Mutations in a nanobody designed against a DUF86 domain-containing protein

The surface covered by the nanobody was a largely helical patch on a DUF86 domain-containing protein from Candidatus Berkelbacteria. It combined a short loop, a cluster of hydrophobic side chains and a helical stretch rich in lysine, threonine and other polar residues. All structures and effects on binding described here came from computational prediction, and none from laboratory measurement.

Target sequence: MKKNDVIFLEDIIEAVEKIEKFCRGFNSRKFYNNDLIQSAVIRQFEILGEAINHLSSEIKEKHSGINWARAVSFRNILIHGYKEIDYQIVWKTVKTDLPTLKSQVKQILTK

Starting nanobody sequence: QVQLVESGGGSVQAGGSLRLSCVASGDTDDIIGMGWFRQAPGKEREGVAALTVVLGNTYYADSVKGRFTVSLDNAKNTVYLQMNSLKPEDTALYYCAAILPGGGDVRYPENYNYWGQGTQVTVSA

The predicted pose of the binder on its target:
């Protein structure tokens, strides 16, 4: 694992942890009604995607259970209709995909 | 409510292959993760493979990496487990499970809300 990969893996974890912090105490209804939190969460997904773009191809190939490409393009996946963000998909991602991703990335760092 | 029905189990000789299917019905739009678990006689239930629905991240137990592949067909509400190079140690009752809102890491069985009845896989030497 290249030394720079450690930095970007840690940035991925930090982005996930910020999203978790922003959403603490929320349910889906509160999330759908809070433009400020929605914007903060979307920004962290962009930061997460940039961190992934900096990872070496070697680390991504070794850990192919993570869909790195889909995580990078996630903001584009969110857009439905007339380029409006589907916050139902964002919420679903926050509740299952992000905890799973954080655990997978932490495992990379412990080796 | 979600119902999960597994199929595709059976008996095969070591080195063989099986493909398990799990059809989800009911409130399937709420499913955010799906997994396969197994339980051999006298052992605790263990995670085999799982995926997240939105990002498509997959997890595999170390004992099955490179041999098993989990996949999802959203159009059919069906999750698959392709099992190749089967070993006698893979003999178990295989369960499909689904995560609904409430969420959690797909690796942990306590995060799963709905479970199928299981399909038996038997691998003979």
């Amino acid at each position: 694992m290249k030394k720079n990969d450690v930095i970007f893996l840690e940035d991925i974890i930090e982005a996930v942890e910020k999203i978790e912090k922003f959403c603490r105490g929320f349910n889906s209804r509160k999330f759908y009604n809070n433009d400020l939190i929605q914007s903060a969460v979307i920004r962290q997904f962009e930061i997460l995607g940039e961190a992934i773009n900096h990872l070496s191809s070697e680390i991504k190939e070794k850990h192919s259970g993570i869909n790195w490409a889909r995580a990078v393009s996630f903001r584009n996946i969110l857009i439905h209709g007339y380029k409006e963000i589907d916050y139902q998909i964002v919420w679903k991602t926050v509740k299952t995909d992000l905890p799973t991703l954080k655990s997978q990335v932490k495992q990379i760092l412990t080796k | 409510q979600v119902q999960l029905v597994e199929s595709g189990g059976g008996s095969v000789q070591a080195g063989g292959s099986l493909r398990l299917s799990c059809v989800a019905s009911g409130d399937t739009d709420d499913i955010i993760g799906m997994g396969w678990f197994r339980q051999a006689p006298g052992k605790e239930r263990e995670g085999v493979a799982a995926l997240t629905v939105v990002l498509g991240n997959t997890y595999y137990a170390d004992s099955v990496k490179g041999r098993f592949t989990v996949s999802l067909d959203n159009a059919k509400n069906t999750v698959y487990l392709q099992m190749n190079s089967l070993k006698p140690e893979d003999t178990a009752l295989y369960y499909c499970a689904a995560i609904l809102p409430g969420g959690g890491d797909v690796r942990y069985p306590e995060n799963y809300n709905y479970w199928g009845q299981g399909t038996q896989v038997t691998v003979s030497a």

Residues were numbered sequentially along each chain, without an antibody numbering scheme. In the starting model, the binder's CDR1 lay against target K92 and T96. CDR2 reached from the target loop at G65 to N67 across F74, I89, T93 and D97, while CDR3 ran alongside target K95, T100 and S103. Each candidate carried one binder mutation and was compared with the parent sequence, meaning the best design up to that point.

D29->F, compared with the parent sequence, was predicted to reduce affinity for the target. In CDR1, the backbone of D29 had formed a hydrogen bond with target K92. The phenylalanine variant could not be placed reliably on the target, so its contacts offered no explanation, and the starting design remained the parent.

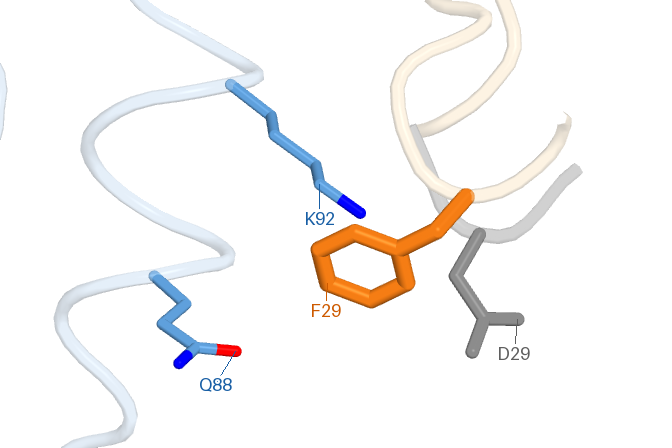
Binder mutation D29->F near target Q88 and K92, with the old side chain in gray, the new one in orange and target residues in blue. These views use one predicted model apiece and draw its polar contacts as dashes; some don't hold up in repeat predictions, and the text doesn't count them.

The predicted effect of R107->P was to weaken binding relative to the parent sequence. This CDR3 arginine had been hydrogen-bonded to target S103, and the variant gave no dependable model of the complex. Proline restricts the backbone and lacks an amide hydrogen, which may have suited this part of the loop poorly.

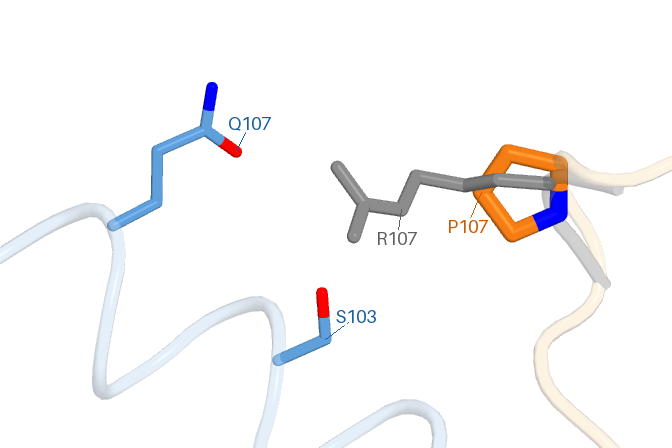
Binder mutation R107->P with target S103 and Q107.

When introduced into the binder, I99->T impaired predicted binding. I99, in CDR3, had only grazed target T96, and the position of the variant on the target was uncertain. So slight a contact explained little, although a smaller, more polar side chain might have given the loop less internal support.

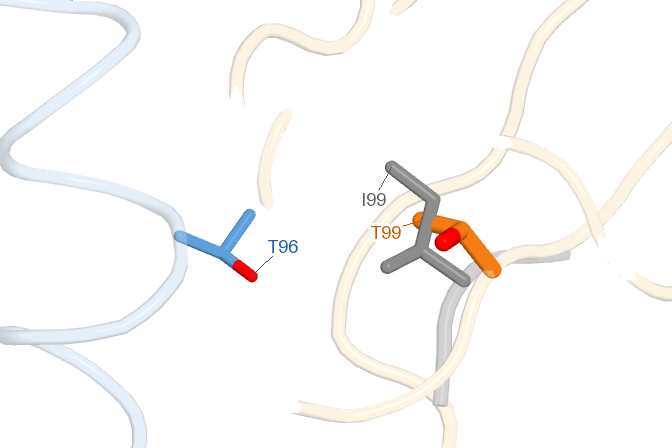
Binder mutation I99->T with target T96.

When I32->L was introduced into the parent sequence, predicted binding improved greatly. Leucine at this CDR1 position rested against target K92 and T96, just as isoleucine had. The new contact appeared in CDR3, where the backbone of binder G104 gained a hydrogen bond to target T96. Moving the side-chain branch away from the backbone may have let both loops settle more closely around that threonine. The L32 variant became the parent.

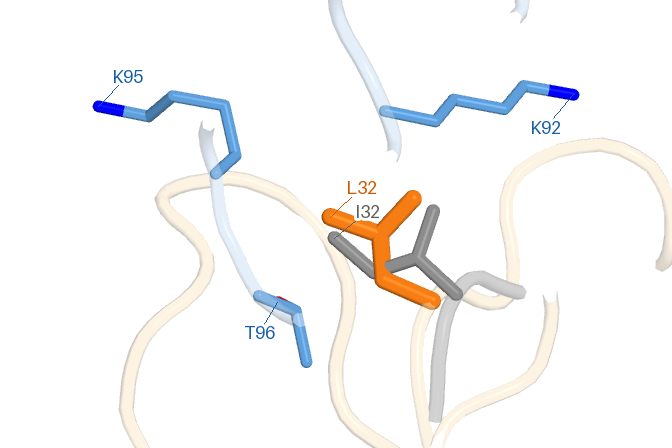
Binder mutation I32->L with target K92, K95 and T96.

With D29->F, now made alongside L32, computed affinity roughly matched that of the parent sequence. F29 retained the backbone hydrogen bond to target K92 and added packing against target Q88. A backbone bond needs no particular side chain, which may explain the tolerance here, but the earlier decline suggested that tolerance depended on the surrounding sequence. D29 was kept.

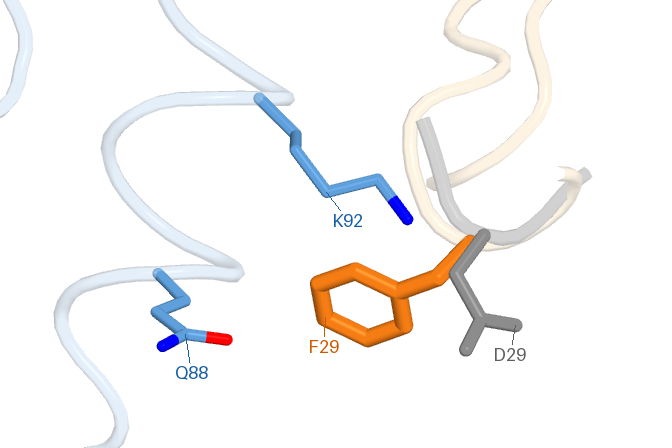
Binder mutation D29->F with target Q88 and K92.

Carrying G103->N, the binder formed a much weaker modelled interaction than the parent sequence did. The CDR3 glycine had lightly brushed target K95 and T96, whereas asparagine made no consistent contact with the target. The neighboring binder G104 also lost its hydrogen bond to T96. Glycine permits backbone angles that most residues disfavor, and the loop may have needed that freedom.

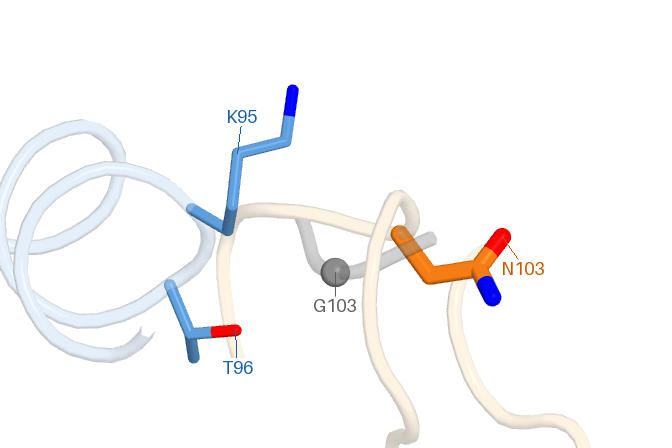
Binder mutation G103->N with target K95 and T96.

G33->S was predicted to lower affinity compared with the parent sequence. Both residues at this CDR1 position made only marginal contact with target T96, but the bond from binder G104 to T96 disappeared. Even a small side chain may have been enough to disturb the arrangement of the loops there.

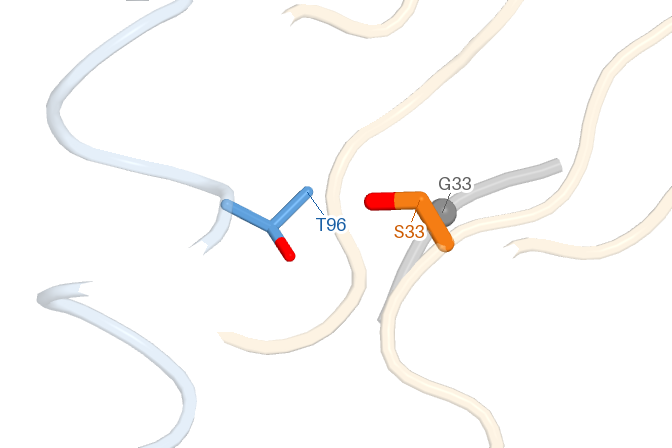
Binder mutation G33->S with target T96.

What T58->W did to predicted binding was to reduce it. In CDR2, T58 had used its backbone to form hydrogen bonds with the backbone of target G65 and with target Q104. Tryptophan preserved these and added packing against target S64 and G65. The contacts did not account for the decline, although they showed that covering more surface need not improve the prediction.

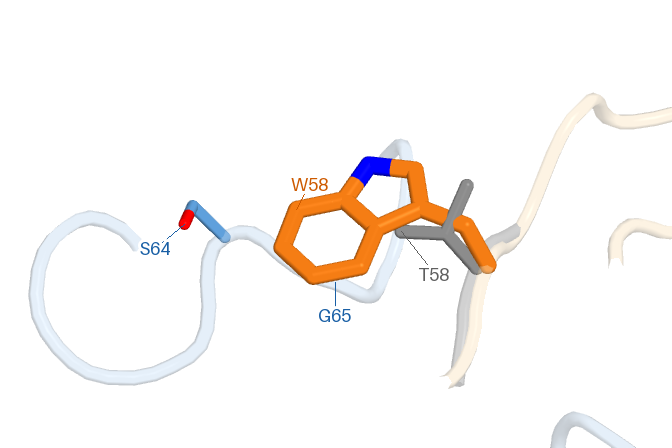
Binder mutation T58->W with target S64 and G65.

Introducing G104->L into the binder severely impaired predicted binding. This CDR3 glycine had been hydrogen-bonded through its backbone to both the backbone of target K95 and target T96. No trustworthy bound arrangement emerged for the leucine variant. Such a close approach of the main chains probably left little room for a side chain.

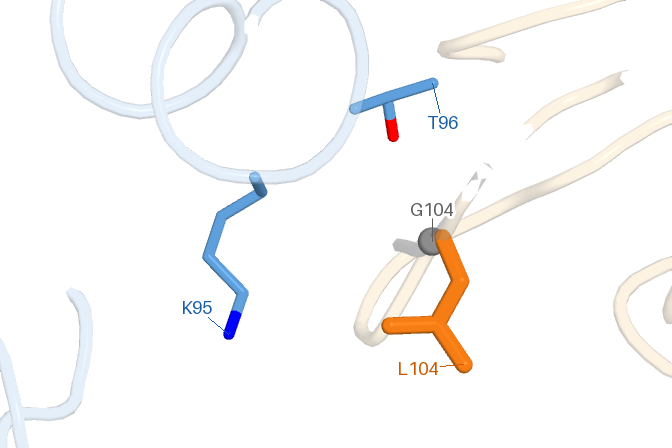
Binder mutation G104->L with target K95 and T96.

When G104->H was introduced into the parent sequence, predicted binding declined sharply. Histidine only skimmed target K95, T96 and T100, and the glycine's backbone hydrogen bonds were gone. Since an aliphatic and a polar aromatic residue both fared poorly, the likely obstacle was bulk or the loss of glycine's flexibility.

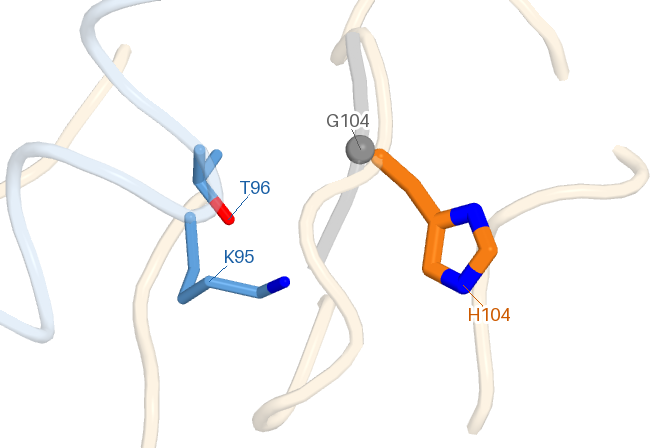
Binder mutation G104->H with target K95 and T96.

For the L55->I variant, computed affinity fell far below that of the parent sequence. L55, in CDR2, had packed against target F74, T93 and D97, with a backbone hydrogen bond to D97. Isoleucine kept the T93 and D97 contacts and gained a backbone bond to target N67, but lay against A71 instead of F74. Binder V54 also lost target I89, binder T52 gained packing on target T96, and binder K65 came near the similarly charged target K111. Isoleucine's branch next to the backbone appeared to shift CDR2 away from the hydrophobic cluster, a loss that the new contacts did not offset.

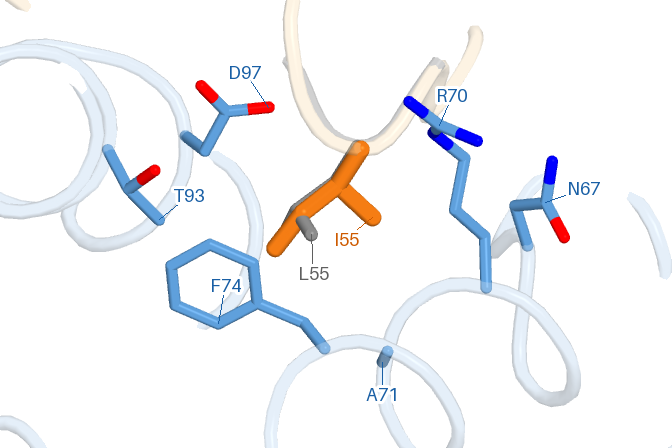
Binder mutation L55->I with target N67, R70, A71, F74, T93 and D97.

With G103->D, the binder's predicted interaction was far weaker than that of the parent sequence. Where glycine had hardly touched the target, aspartate packed against target K95 and formed a salt bridge with it. However, binder G104 lost its bond to target T96, as it had with asparagine, and binder K65 again approached target K111. The loop shape allowed by glycine seemed to matter more than a favorable charge pair.

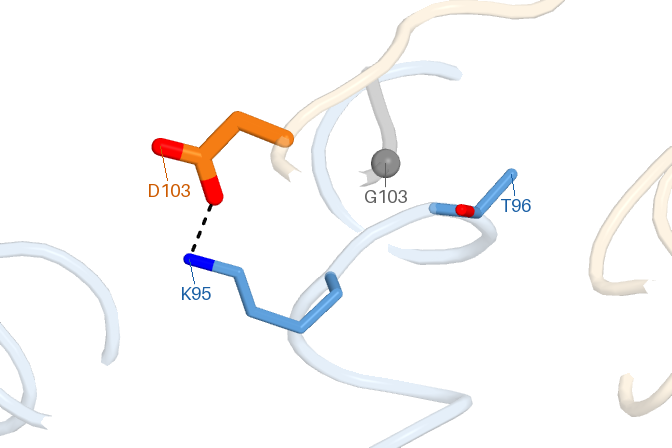
Binder mutation G103->D with target K95 and T96.

R107->H, compared with the parent sequence, was predicted to enhance affinity greatly. The arginine's hydrogen bond to target S103 gave way to light contacts with target T100, S103 and Q104, which did not readily explain so large a gain. A compact, mostly uncharged ring may have fitted this polar helix face better than a long cationic side chain, without constraining the backbone as proline would. H107 joined L32 in the parent.

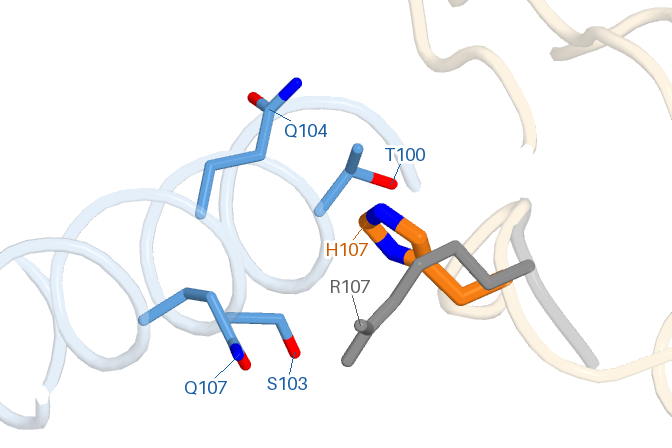
Binder mutation R107->H with target T100, S103, Q104 and Q107.

The effect of P101->G on predicted binding was to improve it. The CDR3 proline had made no lasting contact with the target, and glycine came only faintly into contact with target K95. The benefit was therefore probably indirect, perhaps because removing the rigid ring helped the adjoining glycine-rich segment follow the helix. G101 was carried forward with L32 and H107.

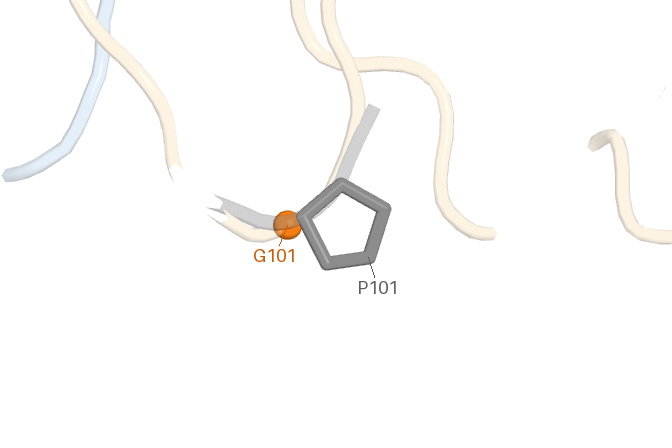
Binder mutation P101->G, with no target residue close enough to be drawn.

When introduced into this binder, D105->R weakened predicted binding. The CDR3 aspartate had packed against target P99 and T100 and formed a hydrogen bond with target S103. Arginine lay against P99 and S103 but lost both that bond and the T100 contact. A short hydrogen-bond acceptor seemed better matched to the serine hydroxyl.

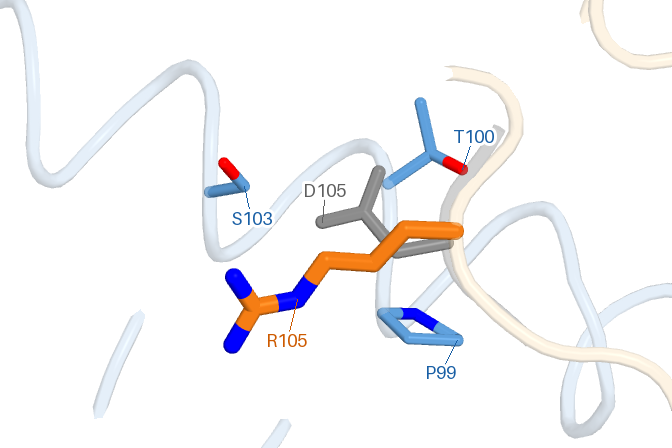
Binder mutation D105->R with target P99, T100 and S103.

When G33->D was introduced into the parent sequence, predicted binding dropped steeply. Unlike glycine, aspartate pressed against target T96, and it placed a negative charge near target D97. Binder D29 lost its backbone bond to target K92, while binder V54 left target F74 and I89 for K92. Together with the serine result, this suggested that the position had little room, with charge repulsion probably adding to the cost.

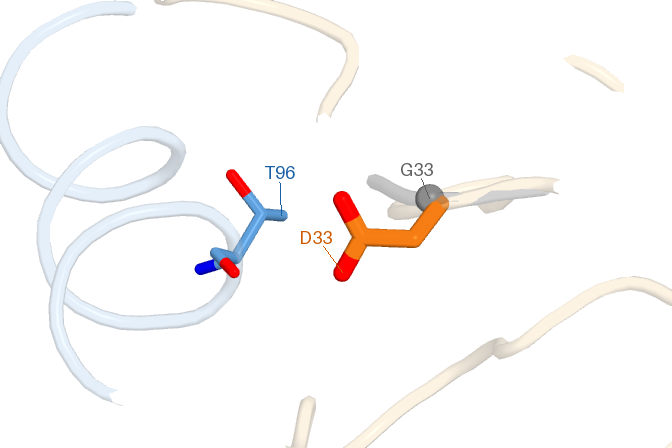
Binder mutation G33->D with target T96.

For the D105->Y variant, computed affinity was much lower than for the parent sequence. Tyrosine packed against target T100 and S103, giving up the P99 contact and the hydrogen bond to S103. Binder V54 gained packing on target K92 and binder L55 a backbone bond to target N67, but binder G104 lost its bond to target T96. Like arginine, the larger side chain did not reproduce the aspartate's polar contact, and it may also have displaced the adjacent backbone.

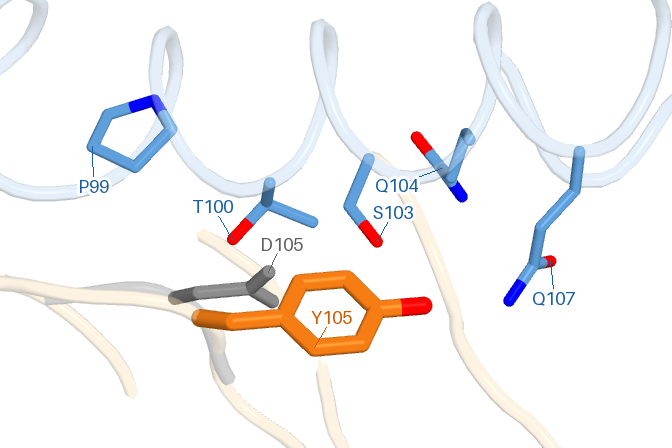
Binder mutation D105->Y with target P99, T100, S103, Q104 and Q107.

The best design overall combined I32->L, P101->G and R107->H, and was predicted to bind far better than the starting nanobody. Its interface was modelled with confidence. In this complex, binder H107 formed a hydrogen bond with target S103 and packed against target Q104, a closer engagement than when it was first introduced.

Final nanobody sequence: QVQLVESGGGSVQAGGSLRLSCVASGDTDDILGMGWFRQAPGKEREGVAALTVVLGNTYYADSVKGRFTVSLDNAKNTVYLQMNSLKPEDTALYYCAAILGGGGDVHYPENYNYWGQGTQVTVSA

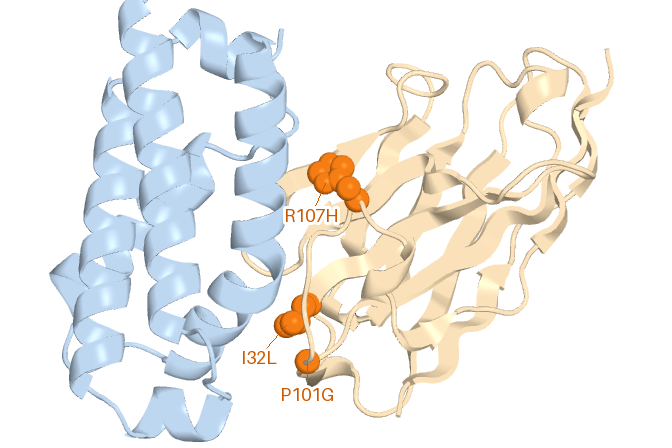
The whole final complex, with the target in pale blue, the binder in pale orange and the side chains that differ from the start as orange spheres.

Overall, the predictions favored a binder that combined hydrophobic packing with close backbone hydrogen bonding. Leucine was preferred to isoleucine at binder position 32, against target K92 and T96, and at position 55, where it worked with V54 to cover target F74, I89 and T93. Binder T52, N57 and T58 supplied polar contacts to target D97, Q104 and the G65 to N67 loop, although only T58 among them was varied. Near target K95 and T96, the models favored glycine at binder positions 33, 101, 103 and 104, with the G104 backbone bonded to both target residues. Around target S103, they favored aspartate at binder position 105 and histidine at 107. The changes to avoid were side chains at binder positions 33, 103 and 104, negative charge beside target D97, proline at binder 107, threonine at 99 and bulky replacements at 58 or 105. Extra packing, and even a salt bridge, brought no predicted gain when the backbone bond to target T96 was lost.